The starting design is a nanobody (VHH) of 122 residues, modelled against a largely helical, acidic face of the Loader and inhibitor of G40P protein. All structures and binding effects described here are computed predictions, not measurements.

Target sequence: MDSTEIISQLIQRRKDLHPDDPAIQEIWNEMVEVLKDNEEKTISLFNSSSKEELYWLSEIFEDLSFEFQSKKLIDCLLELQEKSPDIDMEDDILYAKESMNNDQ

Starting design: EVQLVESGGGLVQPGGSLTLSCAASGFTFSNYVMAWYRQAPGKKRELVAGIGRAGGAIYMDSVKGRFTISRDNAKNSVYLQMNSLRAEDTAVYYCAARLGGGGSDESKYQYWGQGTLVTVSS

In silico complex, binder last:
Amino acid sequence: MDSTEIISQLIQRRKDLHPDDPAIQEIWNEMVEVLKDNEEKTISLFNSSSKEELYWLSEIFEDLSFEFQSKKLIDCLLELQEKSPDIDMEDDILYAKESMNNDQ
Amino acid sequence: EVQLVESGGGLVQPGGSLTLSCAASGFTFSNYVMAWYRQAPGKKRELVAGIGRAGGAIYMDSVKGRFTISRDNAKNSVYLQMNSLRAEDTAVYYCAARLGGGGSDESKYQYWGQGTLVTVSS
Repeated sequence: MDSTEIISQLIQRRKDLHPDDPAIQEIWNEMVEVLKDNEEKTISLFNSSSKEELYWLSEIFEDLSFEFQSKKLIDCLLELQEKSPDIDMEDDILYAKESMNNDQ
Repeated sequence: EVQLVESGGGLVQPGGSLTLSCAASGFTFSNYVMAWYRQAPGKKRELVAGIGRAGGAIYMDSVKGRFTISRDNAKNSVYLQMNSLRAEDTAVYYCAARLGGGGSDESKYQYWGQGTLVTVSS
């Protein structure tokens, strides 16, 4: 199954869960596992995502930034925020930026 | 039963320091973004500092360089080290928790503590 299809299914499963559902962490872990091995595909996926999809994907921005340690990813997220300033992901992007500091 | 319990507030002179602590129970602490909010009399509650699941920390501009947020997932605790305190830092400080995502929207924080008062007075 293609990464985009897997991520779309995971977003749908995430959307349907109560905030306290322990399965949320499993979904986040699975999203990260699908994406962490290919930064170029991850950036491409983010650039083609809808506003709704970006809202849910923002939950793992920090996790992916920690995995990639990449300014390129951060630049991508900042551009997405500029294009869609009404998506409520501003702090998640800041957390992502701050998780790639120093110890790299 | 979810609980967030703040401690460490008190009266301190300008230029002084305090460490606030927040002990959490009743939820999977490591899954949550943790934050300190504060509310001065007659003002809206505002984000002071936040810390993500991977340890990324953010701060409001007026506290950068003076305040440090940290978390200890093994102890289910979040801390706020406040240095170089000023009169304008006087407020009730609240510990808050949310699942990741969704930005700084206060309505997304599911759990709140009762608050601890910090008074900075000369």

Residues are numbered sequentially along each chain, not by an antibody scheme. In the binder's CDR1, Asn31 rests on target Trp28, Tyr32 hydrogen-bonds to target Asp20, and Val33 lies against target Tyr95. The CDR2 backbone from Arg53 to Gly56 hydrogen-bonds to target Glu62, while Arg53 pairs with target Asp63 and Ile58 covers target Leu94 and Tyr95. In CDR3, Leu99, Gly101, Lys108 and Tyr111 meet target Pro19, Asp92, Asp88 and Asp20, respectively. Each design changes one binder residue and is compared with the parent sequence, meaning the best one so far.

## Design 1: Gly103Asn

Gly103 in CDR3 only grazes target Asp88 and Asp91. The change to asparagine is predicted not to move binding, and the parent sequence stays. Asn103 forms a backbone hydrogen bond to target Asp88, but such a bond may do little more than replace one with water.

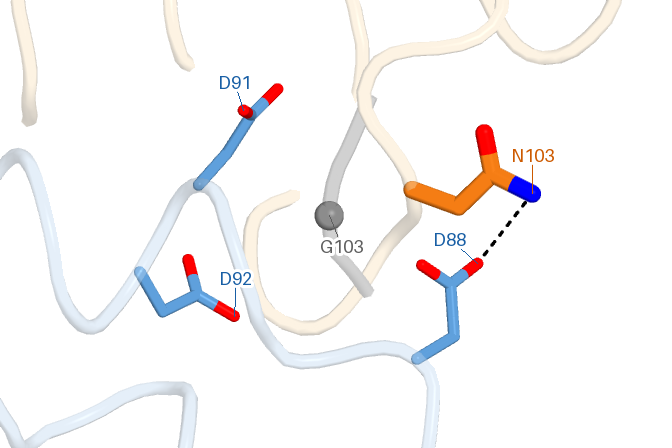
Gly103Asn, with the old residue in gray, the new side chain in orange and target Asp88, Asp91 and Asp92 in blue. These views use one predicted model apiece and draw its polar contacts as dashes; the text follows the consensus of the predictions, so the two can differ.

## Design 2: Gly52Asn

Gly52 in CDR2 makes marginal contact with target Glu62 and Tyr95. The asparagine variant is predicted to be a worse binder and is dropped. It cannot be placed reliably on the target, so its contacts are unknown. A side chain here may disturb the adjoining stretch of backbone that holds target Glu62.

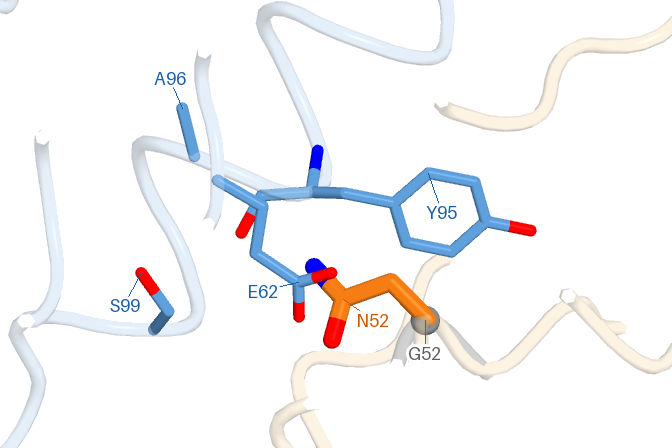
Gly52Asn laid onto the parent's pose, with target Glu62, Tyr95, Ala96 and Ser99.

## Design 3: Asn31Leu

Leucine replaces the CDR1 asparagine that rests on target Trp28. The computed effect is inconsequential, and Asn31 stays. Leu31 touches target Asp20, Ile24 and Gln25 as well as Trp28. This broader patch is partly polar, which may limit the return on a hydrophobic side chain.

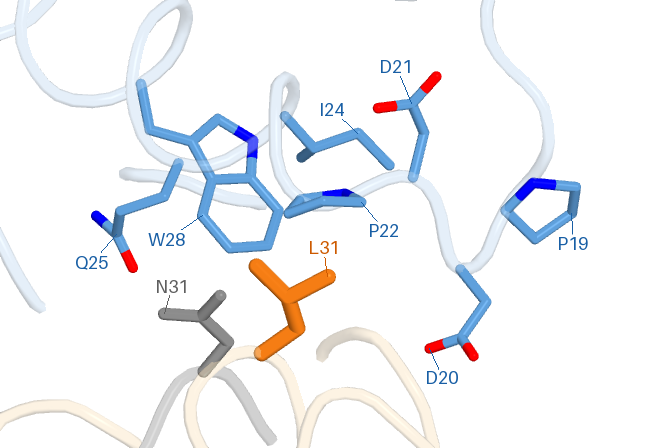
Asn31Leu among target Asp20, Ile24, Gln25, Trp28 and their neighbours.

## Design 4: Gly101Asp

The backbone of Gly101 in CDR3 hydrogen-bonds to target Asp92. Given Gly101Asp, binding is expected to be essentially unaltered, and the change is not kept. Asp101 lacks that bond and only brushes target Tyr55 and Asp92, which suggests that the bond is dispensable.

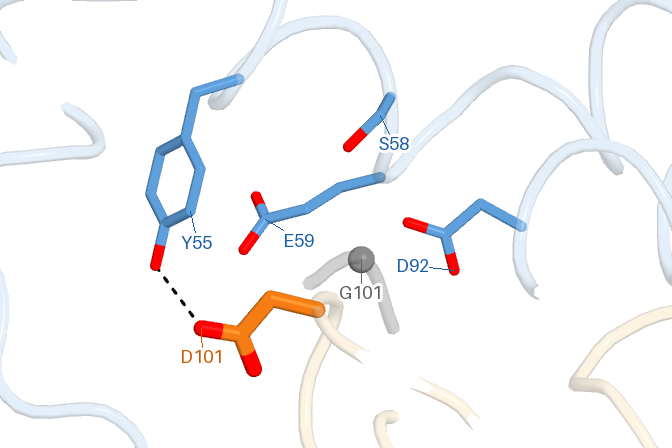
Gly101Asp with target Tyr55, Ser58, Glu59 and Asp92.

## Design 5: Gly52Glu

Gly52, in faint contact with target Glu62 and Tyr95, now becomes glutamate. The change is of note because it impairs predicted binding, so glycine remains. No dependable pose emerges. Repulsion from target Glu62 is possible, but neutral asparagine also fares poorly, so the loss of glycine is the likelier common cause.

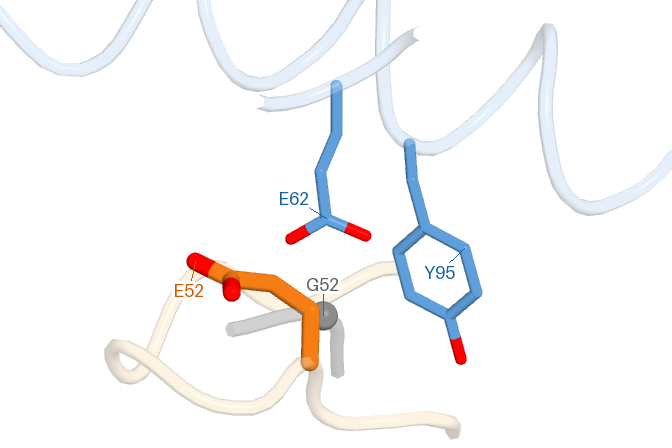
Gly52Glu beside target Glu62 and Tyr95.

## Design 6: Ala54Val

Ala54 in CDR2 lies against target Glu62 and Phe66, and its backbone hydrogen-bonds to that glutamate. Ala54Val is modelled as a better binder and becomes the parent sequence. Val54 preserves these contacts and also reaches target Asp63. Its branched, nonpolar side chain probably fills the space beside target Phe66 more completely than a methyl group does.

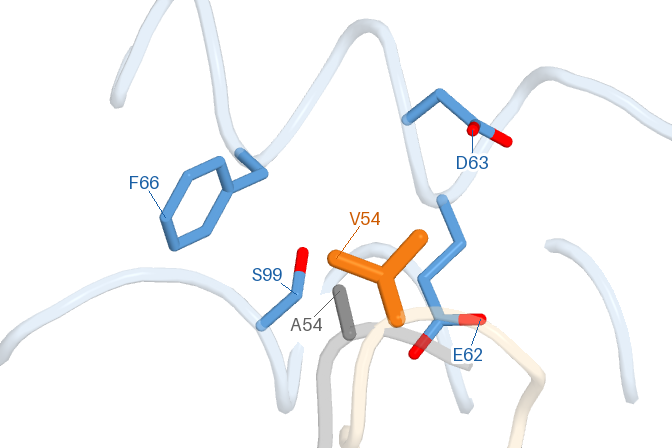
Ala54Val with target Glu62, Asp63, Phe66 and Ser99.

## Design 7: Gly52Tyr

With Val54 in place, tyrosine replaces Gly52, which scarcely meets target Glu62 and Tyr95. The predicted verdict is strongly detrimental, and the change is discarded. Again there is no trustworthy pose. Amide, acidic and aromatic side chains all do worse here, the largest most of all, which points to a lack of room or to a backbone shape that needs glycine.

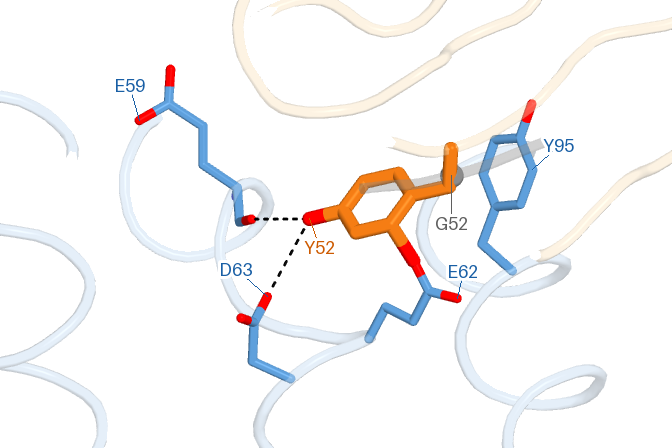
Gly52Tyr with target Glu59, Glu62, Asp63 and Tyr95.

## Design 8: Val54Asn

Val54 sits against target Glu62, Asp63 and Phe66. With asparagine in its place, binding is expected to diminish, so valine is retained.

Asn54 keeps its contacts with target Glu62 and hydrogen-bonds to Asp63, but no longer lies against Phe66. Elsewhere, binder Leu99 gains contact with target Trp28, while binder Gly55 loses its backbone bond to target Glu62. Binder Thr28 and Asn31 also lose hydrogen bonds to the target backbone at Asp20 and Asp21, respectively. Taken with alanine and valine, this suggests that nonpolar contact near target Phe66 is worth more than an added polar bond.

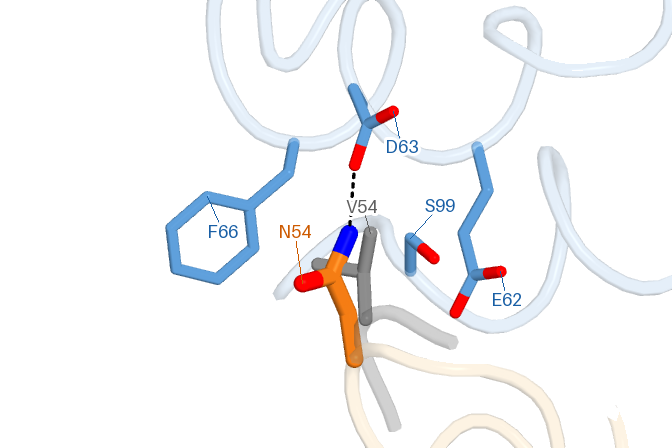
Val54Asn with target Glu62, Asp63, Phe66 and Ser99.

## Design 9: Ile58Phe

Ile58 in CDR2 covers target Leu94 and Tyr95. Changing it to phenylalanine impairs modelled binding, and the parent sequence stands. Phe58 meets the same residues, so the contacts alone do not explain the loss. A flat, larger ring may fit this surface less well than a branched chain.

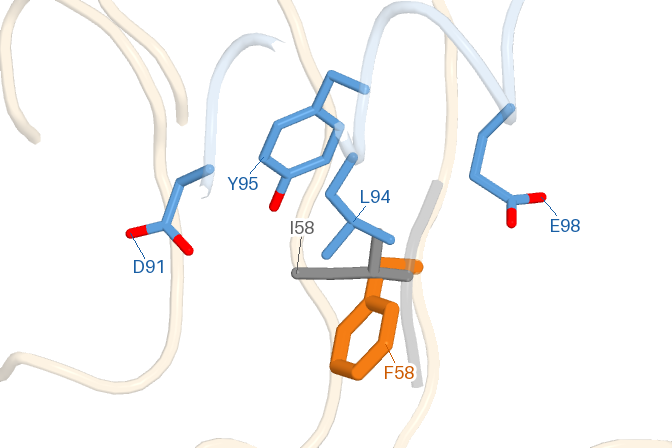
Ile58Phe with target Asp91, Leu94, Tyr95 and Glu98.

## Design 10: Gly50Arg

Gly50 in CDR2 is only just within reach of target Tyr95. Gly50Arg is computed to be a roughly neutral change and is not carried forward. Arg50 forms a salt bridge with target Asp91 and leans on Tyr95, while the backbone bond from binder Gly101 to target Asp92 disappears. The cost of ordering and desolvating a long, charged side chain may offset the new contacts.

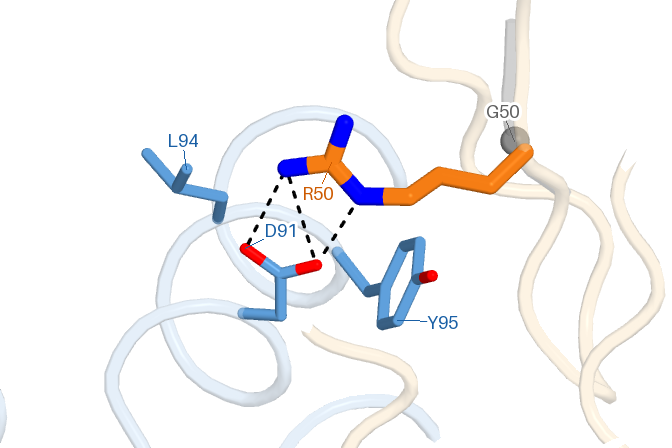
Gly50Arg with target Asp91, Leu94 and Tyr95.

## Design 11: Lys108Arg

Lys108 in CDR3 forms a salt bridge with target Asp88. For the arginine variant the predicted difference is negligible, and lysine stays. Arg108 makes the same bridge, so either positive side chain appears to serve.

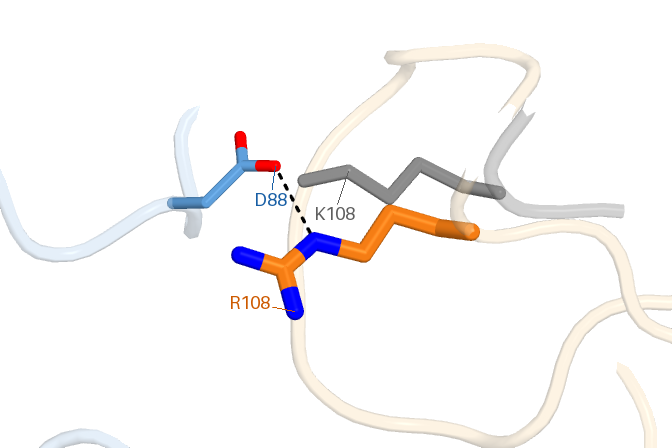
Lys108Arg beside target Asp88.

## Design 12: Arg53Leu

Arg53 in CDR2 lies on target Trp28, hydrogen-bonds to the backbone of target Glu59 and forms a salt bridge with target Asp63. Its own backbone bonds to target Glu62. Given Arg53Leu, greatly diminished binding is expected, and arginine is kept.

The variant has no reliable placement on the target. Leucine could in principle cover a tryptophan, but it has neither a charge nor side-chain hydrogen-bond donors, which this acidic site probably requires.

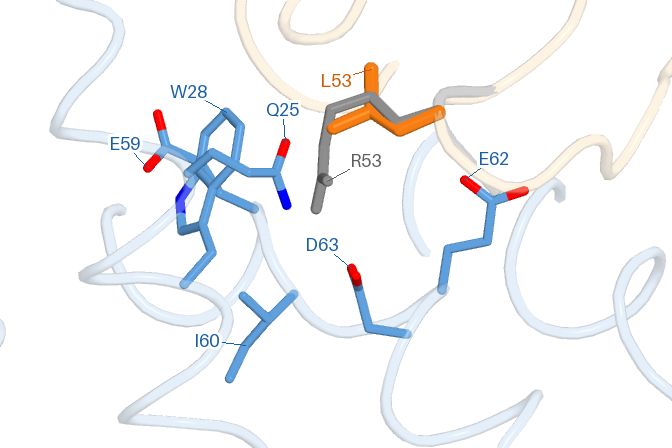
Arg53Leu laid onto the parent's pose, with target residues including Trp28, Glu59, Glu62 and Asp63.

## Design 13: Ala57Thr

Ala57 in CDR2 makes glancing contact with target Glu98. The change to threonine merits attention because it weakens predicted binding, and it is set aside. Thr57 touches target Glu98 just as lightly, so the contacts offer no explanation. A β-branched residue may alter the preferred shape of the loop.

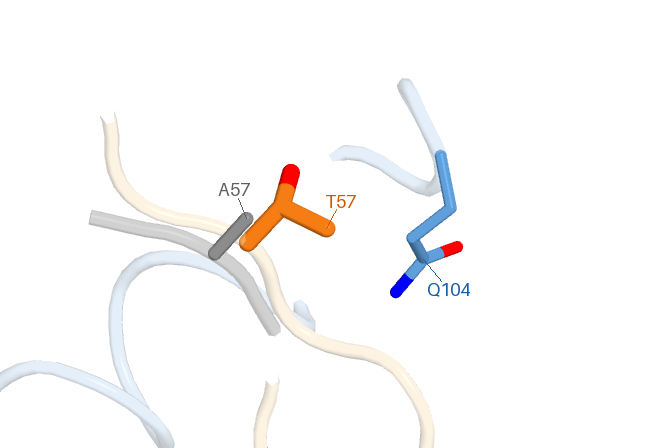
Ala57Thr, with target Gln104 drawn.

## Design 14: Val33Ile

Val33 in CDR1 lies against target Tyr95. Val33Ile is predicted to give a better binder, and it joins Val54 in the parent sequence. Ile33 has the same partner and acquires no new one. Its extra carbon plausibly makes a closer fit to the aromatic ring.

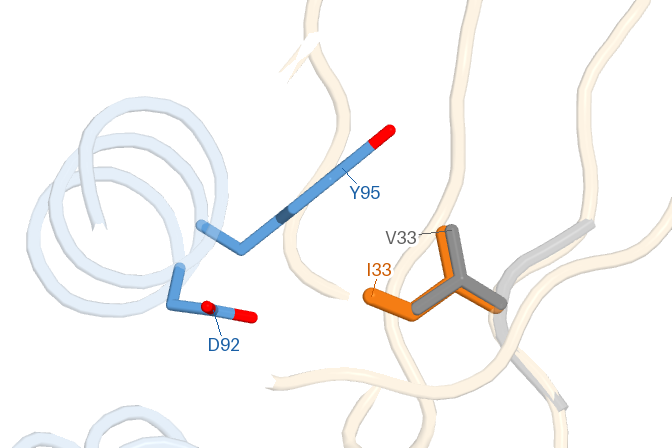
Val33Ile with target Asp92 and Tyr95.

## Design 15: Gly100Asn

Gly100 in CDR3 skims target Glu59 and Asp92. The computed verdict on asparagine is that it makes little difference, and the parent sequence is unchanged. Asn100 settles against target Glu59, but that contact alone seems to add little.

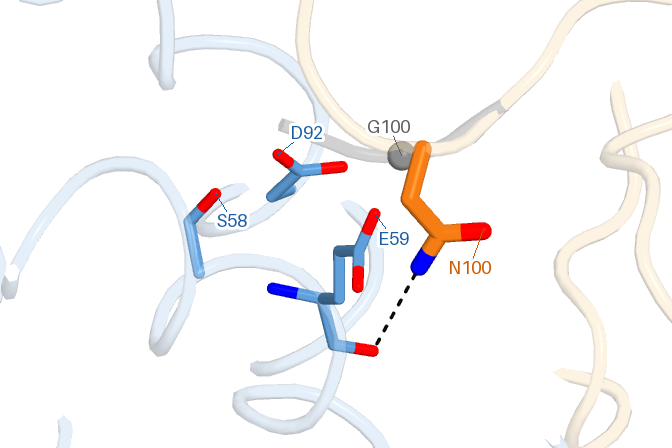
Gly100Asn with target Ser58, Glu59 and Asp92.

## Design 16: Gly100Pro

The same glycine, lightly touching target Glu59 and Asp92, now becomes proline. Given this change, binding is expected to improve, and it is adopted.

Pro100 rests against both Trp28 and Glu59 of the target. Further along CDR3, binder Ser104 gains backbone and side-chain hydrogen bonds to target Asp88, while binder Asn31 in CDR1 loses its bond to the backbone of target Asp21. Because asparagine also reaches target Glu59 without benefit, the gain more likely comes from contact with Trp28, from proline stiffening a glycine-rich loop, or from both.

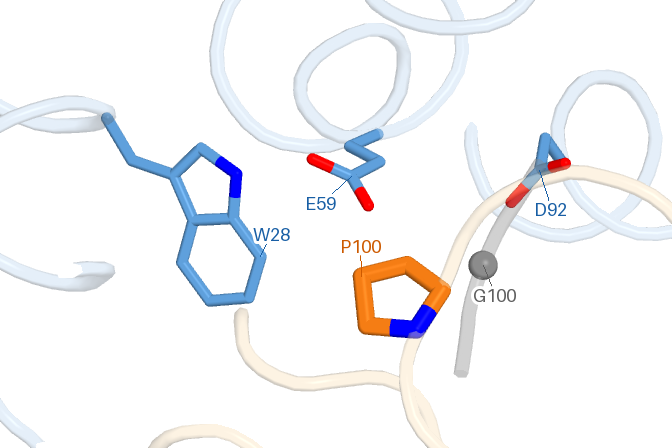
Gly100Pro with target Trp28, Glu59 and Asp92.

## The final design and the target's preferences

The best design overall is Val33Ile + Ala54Val + Gly100Pro. It is predicted to bind far better than the starting design, and its interface is modelled with confidence.

Final sequence: EVQLVESGGGLVQPGGSLTLSCAASGFTFSNYIMAWYRQAPGKKRELVAGIGRVGGAIYMDSVKGRFTISRDNAKNSVYLQMNSLRAEDTAVYYCAARLPGGGSDESKYQYWGQGTLVTVSS

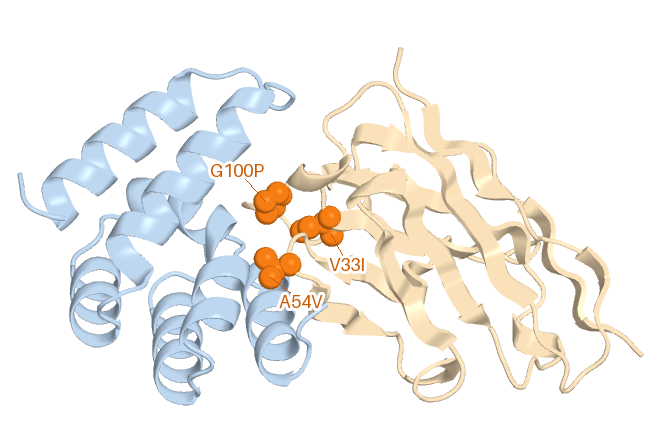
The whole final complex, with the target in pale blue, the binder in pale orange and the side chains of Ile33, Val54 and Pro100 as orange spheres.

The predictions favor a binder anchored by CDR2, with the backbone of residues 53 to 56 holding target Glu62 and an arginine at 53 spanning target Trp28, Glu59 and Asp63. Around this polar core they favor modest nonpolar additions beside the target's aromatic rings: isoleucine at binder position 33 for Tyr95, valine at 54 for Phe66 and proline at 100 for Trp28. Isoleucine at 58 suits target Leu94 and Tyr95. The final model also has binder Tyr32 and Tyr111 bonded to target Asp20, and binder Arg98 paired with target Asp91, although no change tests these.

The predictions argue against replacing binder Gly52, trading Arg53 for leucine, or placing asparagine at 54, threonine at 57 or phenylalanine at 58. The changes tried at binder positions 31, 50, 101, 103 and 108 are tolerated but bring no expected gain, even where they add a hydrogen bond or salt bridge. Although this face of the target is acidic, the modelled gains come from small nonpolar side chains that leave the polar anchor intact.